A nanobody against a PqqD family protein

The target is a PqqD family protein from Ignavibacteria bacterium, possibly a single domain of it: MIKSIFKKLSKQKTRIQNQVNLYDLIPQRNFEYEINKENLVNILVPKFSNKFLVQNLLPRLKAPYIKIKLDEIGSAVWLEIDGQKNVGEIARQLEERFGERIQPIEERLAKFFAQLNSNKFITFKKKE

The starting nanobody, numbered sequentially along its chain: EVQLVESGGGLVQPGGSLRLSCAASGRTFSIYQMAWFRQAPGQEREFVAGISDPFGTTLYADSVRGRFTNSRDNSKNTLYLQMNSLRAEDTAVYYCAASRSNIILEMRLPSAMDYWGQGTLVTVSS

This is the structural model for those sequences.
């Protein structure tokens, strides 16, 4: 009972800490992208992970990329990722643009950036 | 437990359209990435389209990009596959599937799916 309570409190503290730390992190894109005909982002993931094959074979292939399509809000988030702004600055700009459509912004951005990071579509760098 | 029920299959002429539905139980969309697969006789299951939260991230097989649209209605817990410009090679049993993984590219892998629907037959024939 008491140990379970302490574990639960520690887990809650970690979640709060991670949300605060996320807003201070500066995301960087790891892949190229294109804007499609619907004015939405397609993230371009090379079909080969080997660096030599990517440089020498990929340009010769008919369909060299796996295209990951983002919706309107996801595209806007991606386009704000410039390697300079932290997540908090991105959130403020998106909230100003989308208003109620992006709410609850903290939860949605946390999930999205976690997904992008887990898929290696972005990395986070430390603030200098 | 996740339950997935496909519907909307049938016979359609080449160039025609068909809309598949996948009714999902409970909170499936809040936990799982969703995908459509298809299987023609004598073939392995083939990835068709996937969708993930948040912000409606989608992925398509090259053979269907531009012709098929994957979407969902969270209020109805229903995944849709709008299939346009159908061809004979689109003939298959279509399956809805769900994966616990948050790795988007794993939606392409049958082995990464935790739950499957029963399938619905689509026949494209003149």
């Amino acid at each position: 009972m008491i140990k379970s309570i302490f574990k639960k409190l520690s887990k809650q503290k970690t979640r709060i800490q991670n949300q605060v730390n996320l807003y201070d992190l500066i995301p960087q894109r790891n892949f190229e992208y294109e804007i499609n005909k619907e004015n939405l982002v397609n993230i371009l993931v090379p079909k080969f992970s080997n660096k030599f094959l990517v440089q020498n074979l990929l340009p010769r292939l008919k369909a060299p990329y796996i295209k990951i399509k983002l919706d309107e809000i996801g595209s806007a988030v991606w386009l704000e990722i410039d390697g300079q702004k932290n997540v908090g600055e991105i959130a403020r700009q998106l909230e100003e643009r989308f208003g109620e459509r992006i709410q609850p912004i903290e939860e949605r951005l946390a999930k999205f950036f976690a997904q992008l990071n887990s898929n290696k579509f972005i990395t986070f760098k430390k603030k200098e | 437990e996740v339950q997935l029920v496909e519907s909307g299959g049938g016979l359609v002429q080449p160039g025609g359209s068909l809309r598949l539905s996948c009714a999902a139980s409970g909170r499936t969309f809040s936990i799982y990435q969703m995908a459509w697969f298809r299987q023609a006789p004598g073939q392995e299951r083939e990835f068709v389209a996937g969708i993930s939260d948040p912000f409606g991230t989608t992925l398509y097989a090259d053979s269907v990009r531009g012709r098929f649209t994957n979407s969902r209605d969270n209020s109805k817990n229903t995944l849709y596959l709008q299939m346009n410009s159908l061809r004979a090679e689109d003939t298959a049993v279509y399956y809805c599937a769900a994966s616990r993984s948050n790795i988007i590219l794993e939606m392409r892998l049958p082995s990464a799916m935790d739950y499957w629907g029963q399938g619905t037959l689509v026949t494209v024939s003149s």

All structures here are models, and each mutation's effect on binding is computed rather than measured.

The first mutant, F55R/I104Q, is predicted to weaken binding greatly. In the starting design, F55 of CDR2 rests against the target's I73, G74, R108, L109 and F112, while I104 of CDR3 meets the target's I68, Q115, N119 and F121. The mutant cannot be placed reliably, probably because charged and polar side chains suit these largely hydrophobic patches poorly.

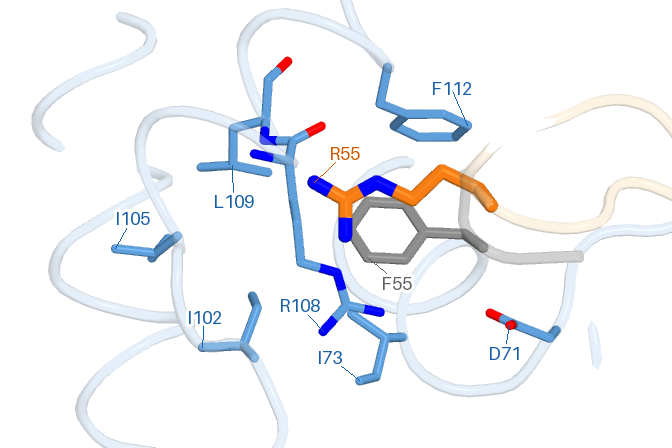
F55R overlaid on the earlier pose near target I73, R108, L109 and F112, with the old side chain gray, the new one orange and target residues blue. These views use one predicted model apiece and draw its polar contacts as dashes; a bond that most other predictions lack is treated as absent in the text.

P54I/F55Y is expected to reduce affinity. Isoleucine keeps the proline's contacts with target K111 and F112. Tyrosine keeps the backbone hydrogen bond to target D71 but no longer reaches target L109. The binder's S52 and D53 lose their hydrogen bonds to target Q115, and Q33 forms one instead, so the cost may lie partly in a disturbed CDR2 loop.

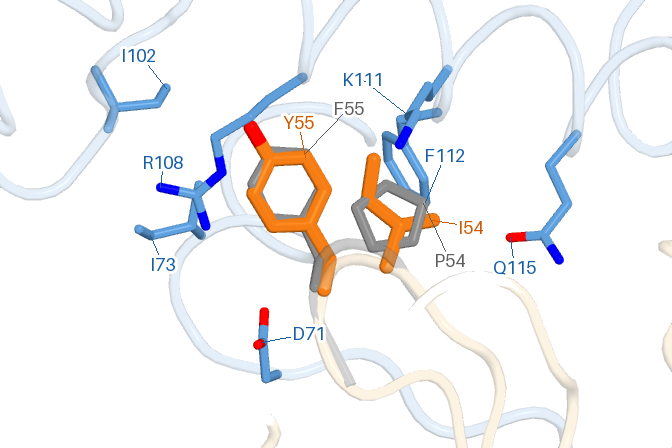
P54I/F55Y beside target D71, I73, K111, F112 and Q115.

For P54D/L105I, predicted affinity is lower. D54 trades the proline's packing for a salt bridge with target R108, and in CDR3, I105 loses the leucine's contact with target I66. The pose shifts and binder D53 releases target Q115. The new charge pair apparently does not make up for these losses.

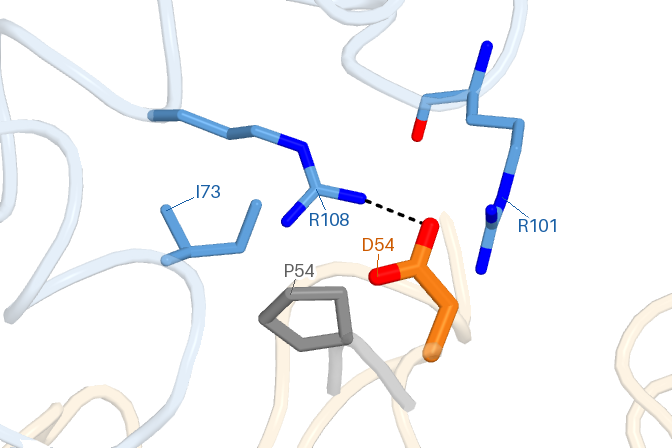
P54D near target I73, R101 and R108, with the old binder overlaid on the new pose.

L59F/I103V is predicted to be highly damaging. L59 of CDR2 lies against target I66 and I68, and I103 of CDR3 against target S118. Both replacements remain hydrophobic, yet no dependable complex emerges. A bulkier ring at 59 or a shorter side chain at 103 may spoil the fit.

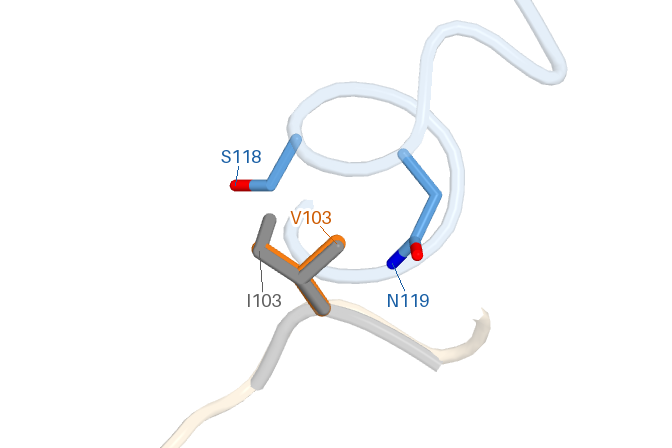
I103V overlaid on the earlier pose near target S118 and N119.

D53G/L105Q is expected to reduce affinity sharply, leaving the binding mode uncertain. Binder D53 bonds to target Q115 through its backbone, which glycine could also do, but glycine may loosen the loop. Q105 also brings a polar amide to where leucine touched target I66.

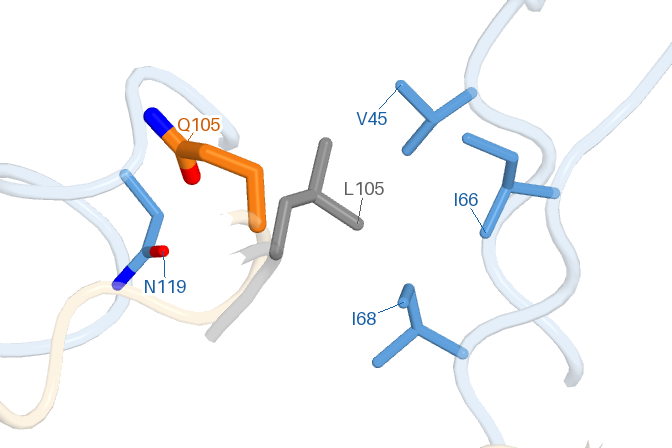
L105Q overlaid on the earlier pose near target V45, I66, I68 and N119.

Predicted affinity is far lower for D53S/E106S, which likewise has no reliable pose. E106 of CDR3 has no lasting target contact, and serine retains the backbone that D53 uses, so the contacts do not explain the result. The acidic side chains may help shape the loops.

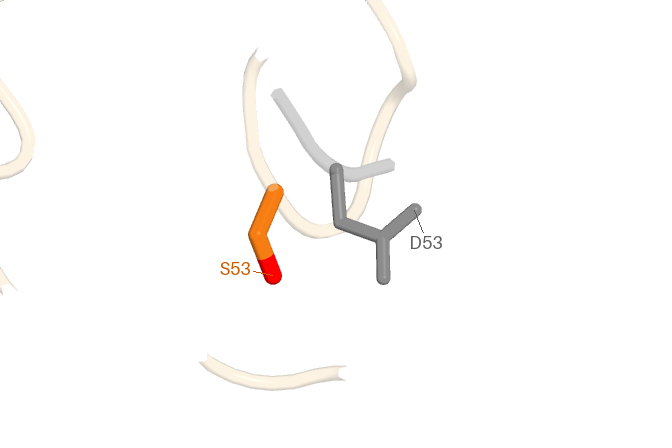
D53S overlaid on the earlier pose, with no target residue close enough to be drawn.

N102D/L109N is predicted to strengthen binding. In CDR3, D102 preserves the backbone hydrogen bond to target N119 and adds a hydrogen bond to target S118, a natural partner for a carboxylate. Binder position 109 makes no steady contact before or after. The new bond may help, but the two mutations are not separated here. This mutant becomes the working design.

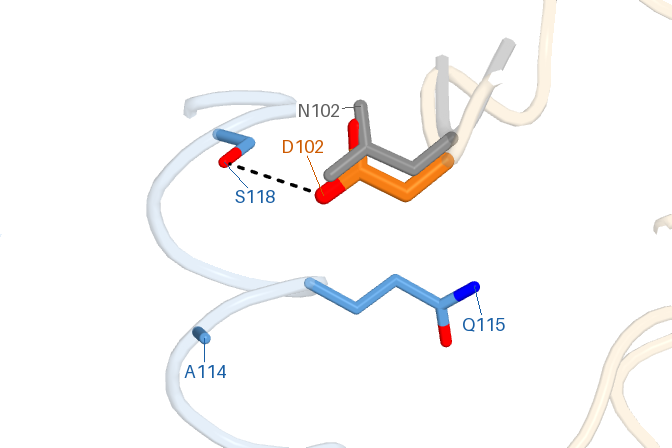
N102D beside target A114, Q115 and S118.

Against this working design, T58H/I104M is predicted to be deleterious. H58 in CDR2 maintains the backbone pairing with target K69. M104 still meets target Q115, N119 and F121 but loses I68, suggesting that flexible methionine fills this site less well than isoleucine.

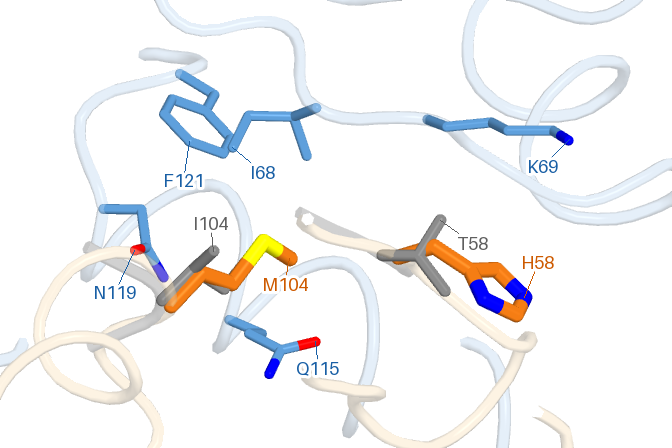
T58H/I104M among target I68, K69, Q115, N119 and F121.

F55P/I104V is predicted to weaken binding. F55, which in the working design also reaches target I102, gives way to a proline that touches only F112. Proline has no backbone NH, and the hydrogen bond with target D71 passes to binder G56. Binder P54 loses contact with target R108 and F112, and the shorter V104 no longer reaches target Q115. Reduced packing is the likely cost.

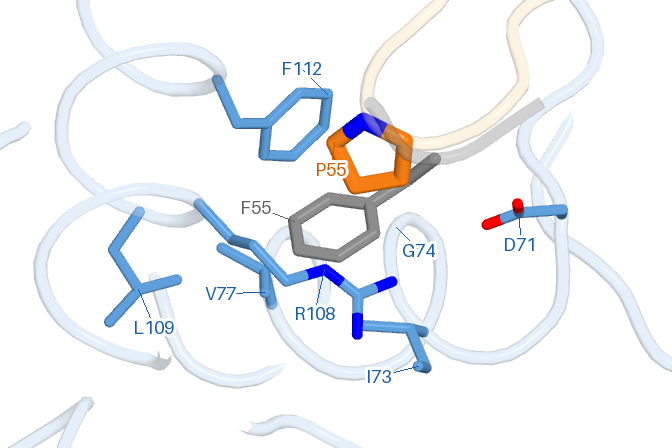
F55P near target D71, I73, G74, R108, L109 and F112.

F55D/T57E is expected to reduce affinity greatly, and the model finds no convincing placement. The mutations put carboxylates where F55 met the hydrophobic patch and T57 touched target L70. Burying these charges, close to the acidic target D71, is probably unfavorable.

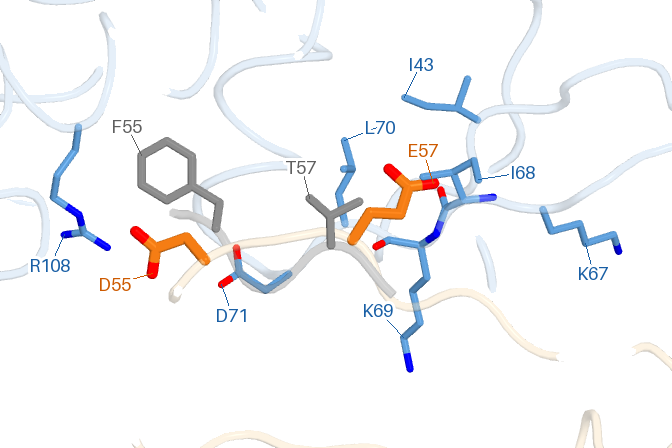
F55D/T57E overlaid on the earlier pose near target K69, L70, D71 and R108.

F29S/G56S is expected to enhance affinity. G56 only grazes target K69 and D71, whereas S56 sits against D71 and forms a backbone hydrogen bond to it, while F55 gives up its own. Binder D102 gains contact and a backbone hydrogen bond with target Q115. Position 29 in CDR1 has no steady target contact in either form, so any contribution is presumably indirect. Both mutations join the working design.

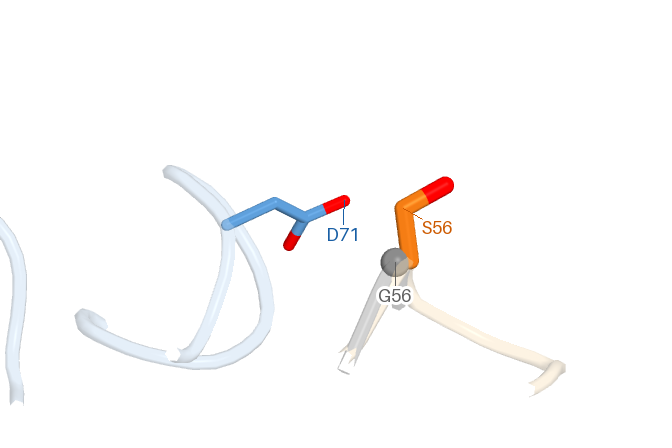
G56S beside target D71.

With Y32H/P54S, predicted affinity is lower. The faint contact of CDR1's Y32 with target K111 and Q115 disappears, and S54 merely brushes target Q115 and N119 instead of resting on K111 and F112. The pose shifts, with F55 leaving target I73 for I68, L70 and Q115, and binder S52 and D53 losing their bonds to Q115. The rigid proline may be what holds CDR2 in register.

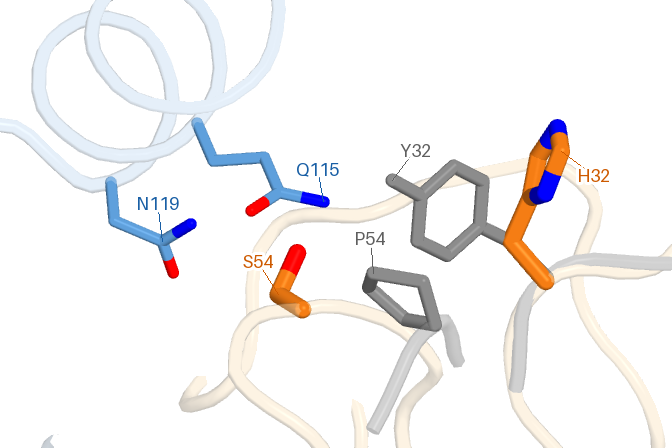
Y32H/P54S near target Q115 and N119, with the old binder overlaid on the new pose.

S56G/D102N, which restores two starting residues, is predicted to be neutral. G56 again only grazes the target, and N102 loses the bond to target S118 while keeping those to Q115 and N119. The side chains of S56 and D102 therefore seem dispensable, and the earlier gains may owe something to F29S and L109N in ways the contacts do not explain. The working design is unchanged.

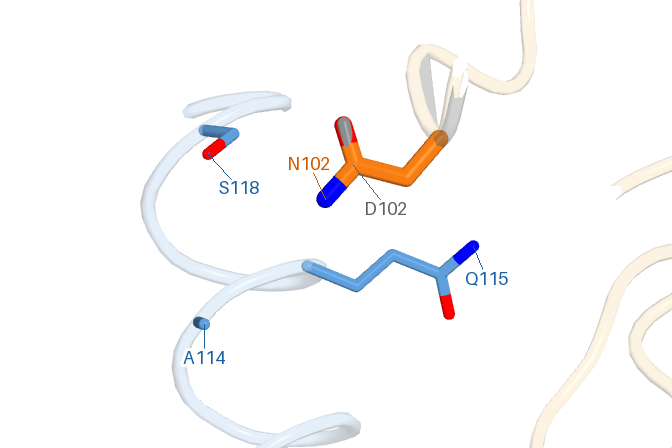
D102N beside target A114, Q115 and S118.

P54Y/F55K is predicted to be severely deleterious. Y54 touches target K111 but not F112, and K55 abandons the hydrophobic patch, keeping only a slight contact with target D71. The pose shifts, and binder D53, S56 and D102 all lose interactions. Lysine is probably a poor match for a nonpolar site bordered by target R108.

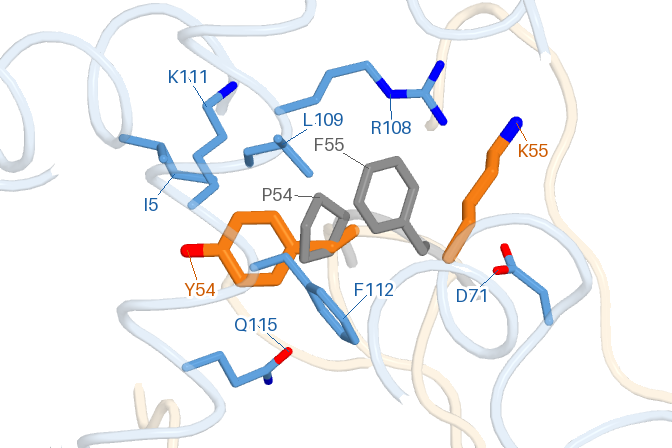
P54Y/F55K near target D71, R108, L109, K111, F112 and Q115.

F55I/S56Q is expected to reduce affinity. Q56 keeps its hold on target D71 and adds a backbone-to-backbone bond, but I55 reaches only target I73 and F112, losing G74, I102, R108 and L109. Hydrophobicity alone seems insufficient without the breadth of the phenyl ring.

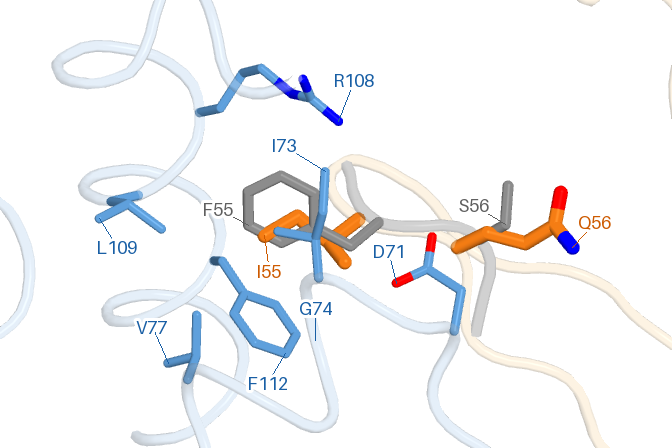
F55I/S56Q near target D71, I73, G74, R108, L109 and F112.

The best design overall carries F29S/G56S/N102D/L109N and has a confidently modelled interface, with predicted affinity far higher than at the start: EVQLVESGGGLVQPGGSLRLSCAASGRTSSIYQMAWFRQAPGQEREFVAGISDPFSTTLYADSVRGRFTNSRDNSKNTLYLQMNSLRAEDTAVYYCAASRSDIILEMRNPSAMDYWGQGTLVTVSS

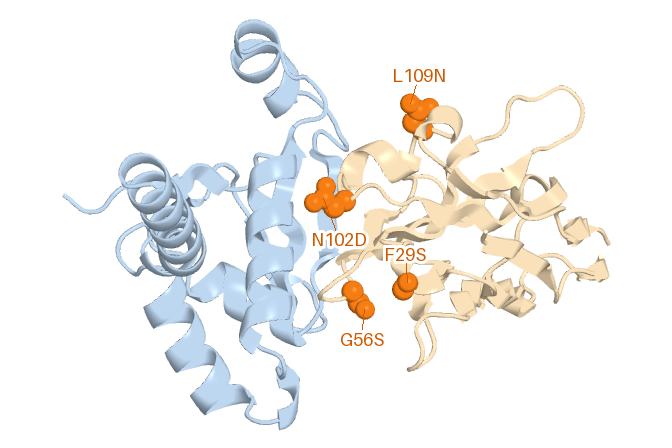
The final complex, with the target pale blue, the binder pale orange and the side chains that differ from the start as orange spheres.

The predictions favor a binder that covers two largely hydrophobic patches: phenylalanine at 55 against target I73, I102, L109 and F112, and isoleucine at 104 against target I68 and F121. They also favor keeping the binder's P54 beside target K111 and F112, along with D53 and the aliphatic L59, I103 and L105. Every mutant altering one of these fares worse, although mutations always come in pairs, so individual effects remain inferences.

Around this core, the modelled interface uses hydrogen bonds from binder S52 and D53 to target Q115, from T58 to target K69, and from positions 102 and 104 to target N119, plus a salt bridge from framework D62 to target K47. Serine or glycine at 56 and aspartate or asparagine at 102 appear acceptable, and polar residues at binder positions 29 and 109 accompany the predicted gains. The changes to avoid are charge or reduced bulk at 55, polar residues at 104 or 105, and substitutions that pull CDR2 away from target Q115.